Biochemist: The target is a bacterial dipeptidyl-peptidase SH3 domain-containing protein from Novosphingobium.

Target sequence: MTVEASPLPIDVPAAQLALLRPADRSDKPHLPVRGDLAHIGLAGRYFVPHYAVPMPHTIKAIAVLRAAGKAEGEELRTLRAGEVFDVLDMSGGWAWGQCEDDMLVGYVELTAIEARP

Starting antibody Fv: VH: EVQLVESGGGLVQPGGSLRLSCAASGFRMRYNDMNWVRQAPGKGLEWVGEIEPKFLGSTTHYAESVKGRFTISRDDSKNSLYLQMNSLKTEDTAVYYCARNSYGIINGQVHLGGFDPWGQGTTVTVSS VL: DIVMTQTPLSLSVTPGQPASISCKSSQSLLDIFGHIRLNWVLQKPGQSPQRLIYEASLRASGVPDRFSGSGSGTDFTLKISRVEAEDVGVYYCMQSLSGTTFGQGTKLEIK

Structure prediction before any mutation:
């Protein structure tokens, strides 16, 4: 993906320039940012319209973490029962979130998870 | 209730080592930057360092006065923060606090909430 | 390193009177996302520090509305409209734009 370098009205530190460029999820598999939504812990580091507070869930039975919220989405890895998955968004039968173990970001079916107290 | 509790302080000779712990409860520490701050007797607050969340690589930053001697680590599975202090000097004598970077949401907008909570502190005395 | 300078370093105030504490940073604390990385902290006698104000002007939960913060850029002020006995302690400004740096502290006492 080509970075669009537009004229900026202020002097921007080099470390903050990455926040001005949308990133493809596939380029940063451990970064919980998606278009208009990011993990709340990224506030002050990544600018998005919305931030989500992670909601911890437990994987109920063997499930697949996918790159997209659909059954034909690319398989990223297998999730085992008892793993913790931090949910950031739910839509269309899928949860988008982050694995606690290895920090991988992706989609898992809602039927495969249950909320943690 | 959200709490931080420090432990591990004590008396140690110059050149010695000590490991402090900070136990978090009432929230999942893994989502936050965590800090150590110290206060020498009769003096003001001095930041020691920070550690970022694991999802950002657990990167640490230190005040110049402690670089190379102190190491901050975290164990999010135990909801705990640590400070390993080596090559201790008498000027390291202080009460050591841990503190969480926080946030607030007001009218749908996210704000950076400073340090909240702070722990009660644990005392380190470095003396011959 | 961002230097934080507080004035005065000590205040003695008659109960019911206002108090004002100034904090100046060596560079602007406004980040590119519009957050003002300035906070105020109170340490009451014998206690650990506690948050008062974040983002220069936002009161923490439970902080009375007689406390107000203002300022932008490099110059910041904490005001107490009517000082009460429970306000005794040391007030610190602190920046979080680049690492963390505290001001020297301002000790507030009651006459």

Structural biologist: All the structures and outcomes here come from computation, not from measurement.

Biochemist: Numbering each chain sequentially, with H: and L: marking the antibody's heavy and light chains and target residues unprefixed, what does R to Y at position H:30 do?

Structural biologist: Predicted binding is stronger, making this the current lead. In CDR-H1, arginine forms a salt bridge with D86 and rests against E100. Tyrosine hydrogen-bonds to H39 and D86 and touches D86, E100 and M103. Neighboring H:Y31 trades D86 for I40, and L:R37 loses its bond to the G44 backbone. Broader packing may outweigh the lost charge.

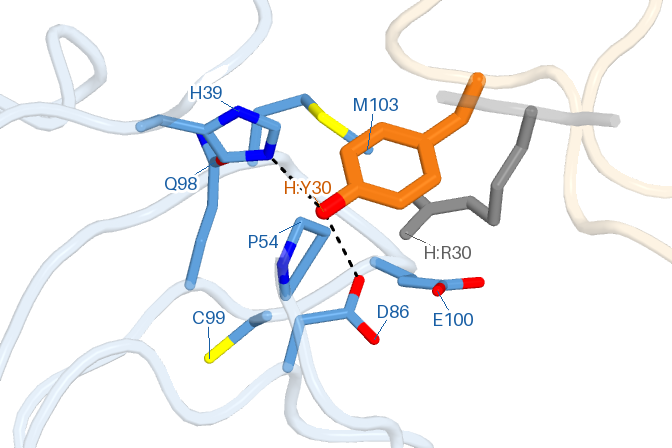
R to Y at position H:30 near H39, D86, E100 and M103, with the old side chain gray, the new one orange and target residues blue. The close-ups each come from a single predicted structure, whose polar contacts are dashed; the discussion ignores those that don't recur across predictions.

Biochemist: What about R to Y at position H:28, with I to V at position L:32?

Structural biologist: That variant has weaker predicted binding. H:R28 pairs with E100, despite lying near the positive R116. Tyrosine instead reaches P56 and the P117 backbone, while H:Y30 loses its bond to H39. Neither L:32 residue makes steady contact, so I suspect the lost salt bridge, though the swaps aren't separated.

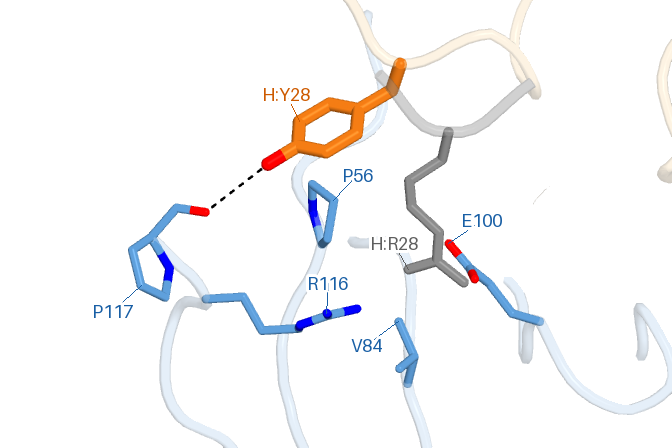
R to Y at position H:28, with P56, E100, R116 and P117.

Biochemist: And L to G at position H:56?

Structural biologist: Predicted binding is far weaker. This CDR-H2 leucine lies against L42 and R45, and with glycine no reliable pose emerges. Removing the side chain probably sacrifices that packing and loosens the loop.

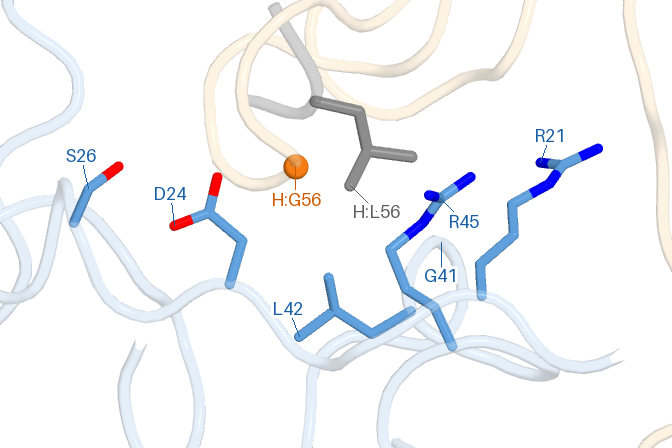
L to G at position H:56, with L42 and R45.

Biochemist: How about Y to M at position H:30, plus L to R at position H:112?

Structural biologist: Together they make predicted binding much weaker. In the current lead, H:Y30 bonds to H39 and D86, and H:L112 in CDR-H3 covers A43 and G44. The variant can't be placed confidently. Lost hydrogen bonds or a new positive charge near R45 could each contribute.

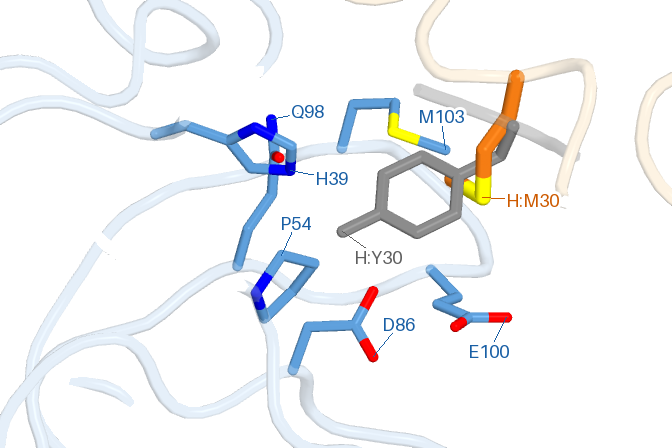
Y to M at position H:30, with H39, D86 and E100.

Biochemist: What happens with Y to F at position H:30 and F to D at position H:55?

Structural biologist: Binding is predicted to be far weaker. H:F55 in CDR-H2 nestles among P32, H39, G41, L42 and M103, whereas aspartate touches only L31. H:F30 lacks the hydrogen-bonding hydroxyl and keeps only M103. The pose shifts, with H:Y31 leaving I40 and P54 for G41 and Q98. A charge probably suits that largely nonpolar patch poorly, but both swaps may matter.

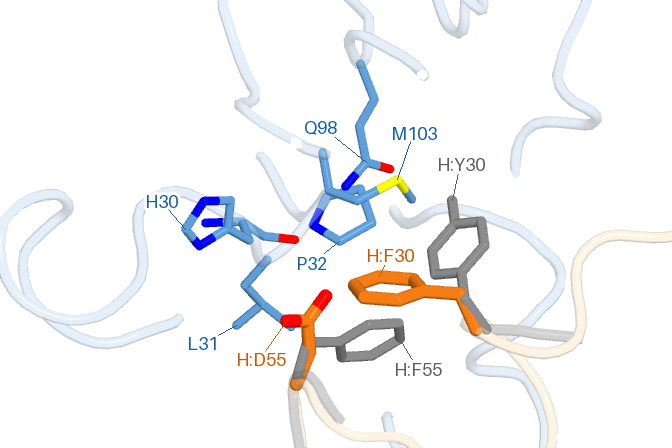
F to D at position H:55 and Y to F at position H:30 near L31, P32 and M103, with the old binder laid onto the new pose.

Biochemist: And R to W at position H:28?

Structural biologist: It gives much weaker predicted binding, with no dependable pose. Tryptophan cannot replace arginine's salt bridge to E100, and its bulk may be hard to accommodate.

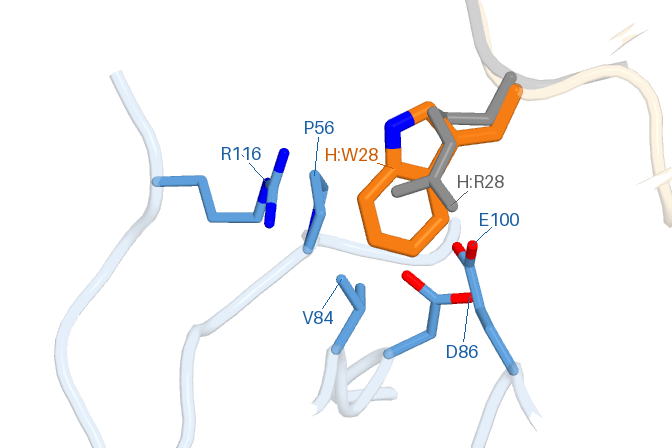
R to W at position H:28, laid onto the earlier pose near E100 and R116.

Biochemist: What does F to H at position H:55 do?

Structural biologist: Predicted binding is weaker. Histidine keeps P32, G41, L42 and M103 but loses H39. Its smaller, more polar ring seems to fill the patch less well.

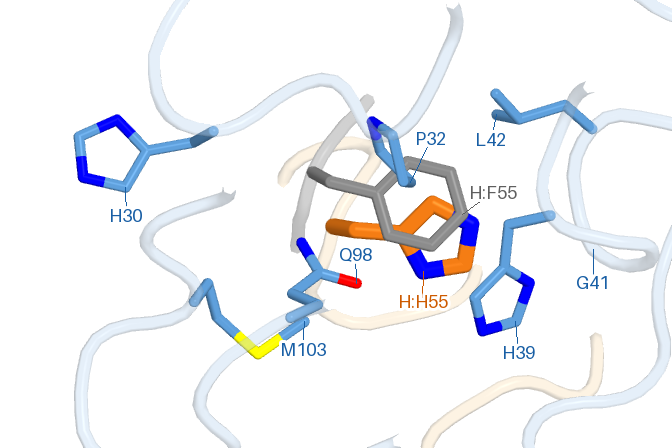
F to H at position H:55, with P32, H39, L42 and M103.

Biochemist: And L to W at position H:112?

Structural biologist: The prediction is for far weaker binding. Leucine fits against A43 and G44, while tryptophan yields no trustworthy pose. So close to the target's backbone, there may be little room for a larger residue.

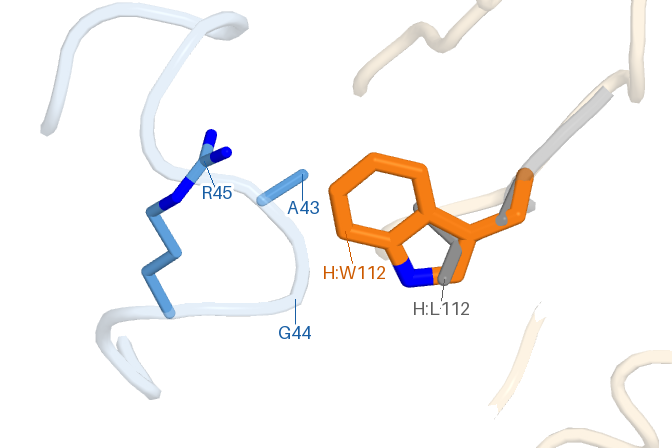
L to W at position H:112, laid onto the earlier pose near A43, G44 and R45.

Biochemist: What about Y to R at position H:30, with I to V at position L:32?

Structural biologist: Predicted binding comes out weaker. In a shifted pose, arginine forms salt bridges with D86 and E100 but gives up H39 and M103. Position L:32 still has no steady contact. This agrees with the first variant, suggesting that charge pairing alone isn't enough at H:30.

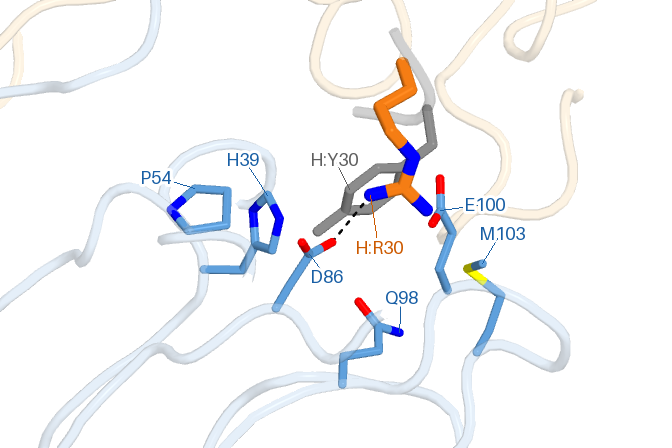
Y to R at position H:30, with H39, D86, E100 and M103.

Biochemist: And K to R at position H:54?

Structural biologist: This variant has stronger predicted binding and becomes the current lead. Both side chains reach from CDR-H2 to M103, but arginine adds hydrogen bonds to the backbone of E100 and D101. Its forked tip plausibly spans the carbonyls better than lysine's amine. The pose shifts, and H:Y31 picks up G41.

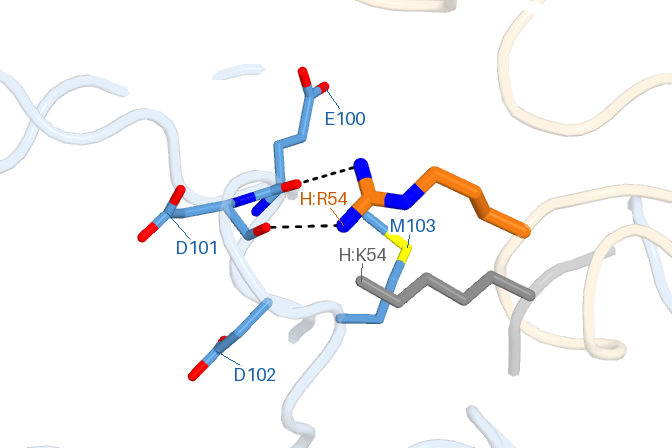
K to R at position H:54, with E100, D101 and M103.

Biochemist: How about R to S at position H:54?

Structural biologist: Predicted binding is much weaker. Serine, apparently too short, keeps none of arginine's contacts. The antibody moves, and H:Y30 loses its hold on H39 and D86.

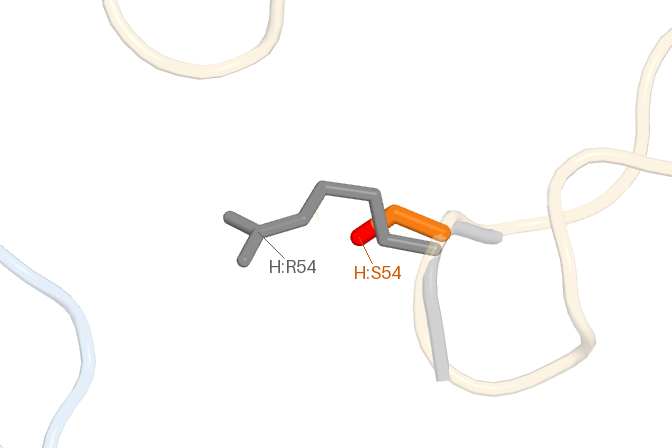
R to S at position H:54, with the old binder laid onto the new pose.

Biochemist: What does D to Q at position H:33 do?

Structural biologist: It leaves predicted binding far weaker. This CDR-H1 aspartate forms a salt bridge with R45, and neutral glutamine gives no reliable pose, suggesting that the charge pair anchors the interface.

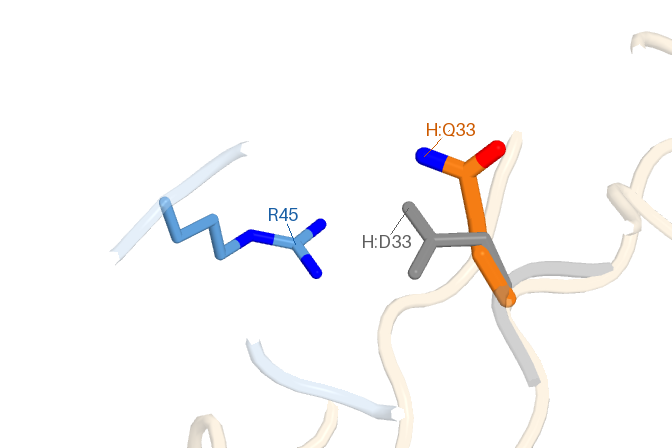
D to Q at position H:33, laid onto the earlier pose beside R45.

Biochemist: And F to R at position H:55, with I to L at position L:36?

Structural biologist: Binding is expected to be much weaker, and the pose is uncertain. L:I36 in CDR-L1 has no steady contact to lose, so putting a charge into H:F55's patch is the likelier cause, though it isn't isolated.

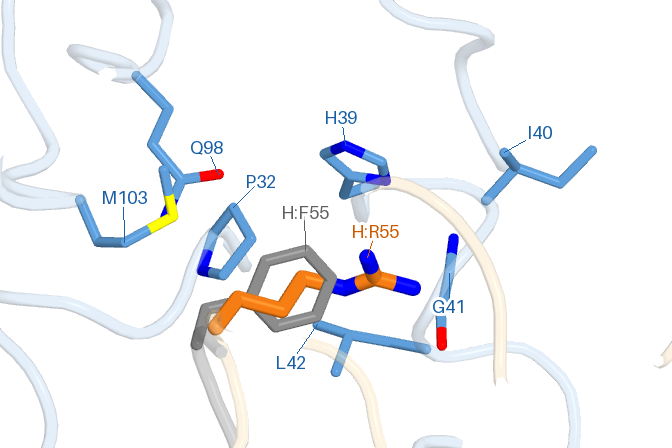
F to R at position H:55, laid onto the earlier pose near P32, H39, L42 and M103.

Biochemist: What about I to V at position H:105 and I to V at position L:36?

Structural biologist: Predicted binding is far weaker. H:I105 in CDR-H3 only grazes I40, and neither valine makes steady contact. As the pose shifts, H:Y31 loses G41, H:L112 loses G44, and H:Y30 gains a bond to Q98. These modest changes don't explain so large a drop.

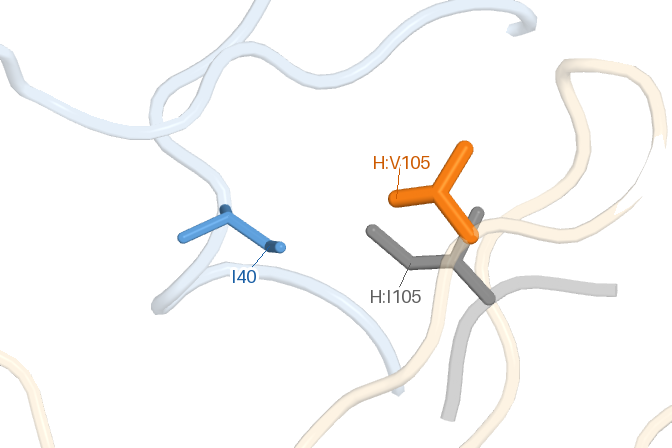
I to V at position H:105, beside I40.

Biochemist: And Y to I at position H:30, with Y to K at position H:103?

Structural biologist: The pair gives stronger predicted binding, and both swaps enter the current lead. In CDR-H3, lysine keeps tyrosine's packing against I40 and A43 and adds hydrogen bonds to the G41 and A43 backbone, despite nearby R45. H:I30 retains only E100, but the pose shifts: H:Y31 leaves I40 and G41 to bond with D86, and H:F55 gains Q98. The new bonds may compensate for those lost, but neither swap can take sole credit.

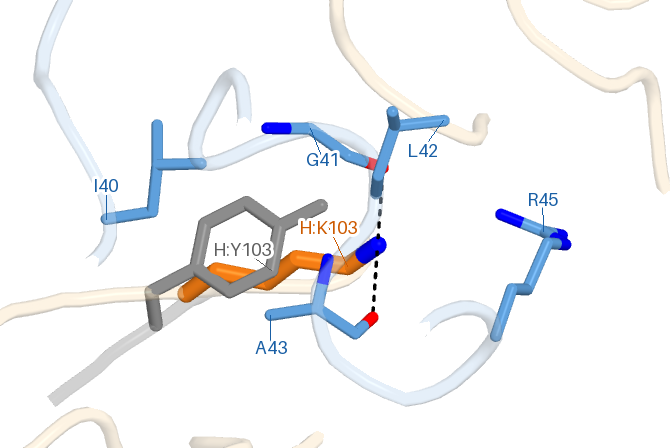
Y to K at position H:103, with I40, G41, A43 and R45.

Biochemist: What does I to L at position H:30 do?

Structural biologist: Predicted binding is essentially unchanged, so the current lead keeps isoleucine. Both touch E100, and leucine also reaches M103 without evident benefit.

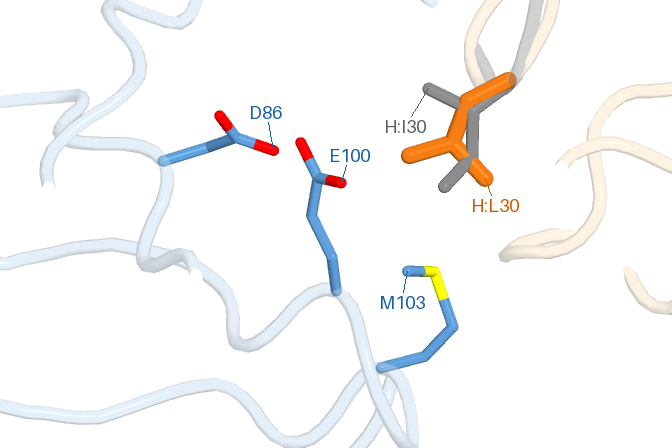
I to L at position H:30 near D86, E100 and M103, with the old binder laid onto the new pose.

Biochemist: Which design is best overall?

Structural biologist: The one carrying H:I30, H:R54 and H:K103. Its predicted binding is far stronger than the starting design's, and its interface is modelled confidently.

Final sequence: VH: EVQLVESGGGLVQPGGSLRLSCAASGFRMIYNDMNWVRQAPGKGLEWVGEIEPRFLGSTTHYAESVKGRFTISRDDSKNSLYLQMNSLKTEDTAVYYCARNSKGIINGQVHLGGFDPWGQGTTVTVSS VL: DIVMTQTPLSLSVTPGQPASISCKSSQSLLDIFGHIRLNWVLQKPGQSPQRLIYEASLRASGVPDRFSGSGSGTDFTLKISRVEAEDVGVYYCMQSLSGTTFGQGTKLEIK

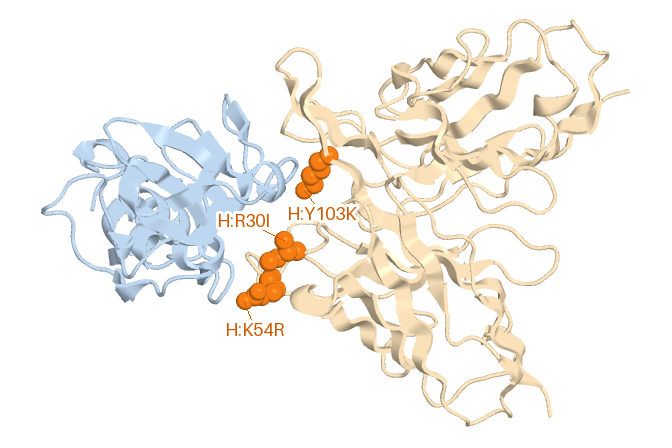
The whole final complex, with the target pale blue, the binder pale orange and side chains that differ from the start as orange spheres.

Biochemist: What does this target want from a binder?

Structural biologist: The predictions favor nonpolar packing flanked by well-placed charges. They favor phenylalanine at H:55 for the patch around P32, L42 and M103, and leucines at H:56 and H:112 against the stretch from L42 to R45. Acidic H:D33 and H:E52 meet R45, while H:R28 pairs with D86 and E100. Long hydrogen-bond donors reach the target's backbone: arginine at H:54, and lysine at H:103 in combination with isoleucine or leucine at H:30.

They argue against polar or charged replacements at H:55, aromatics at H:28, extra bulk at H:112, very short residues at H:54 or H:56, and neutralizing H:33. Even trimming H:I105 and L:I36 together is disfavored, so sparse contact doesn't guarantee that a swap is harmless.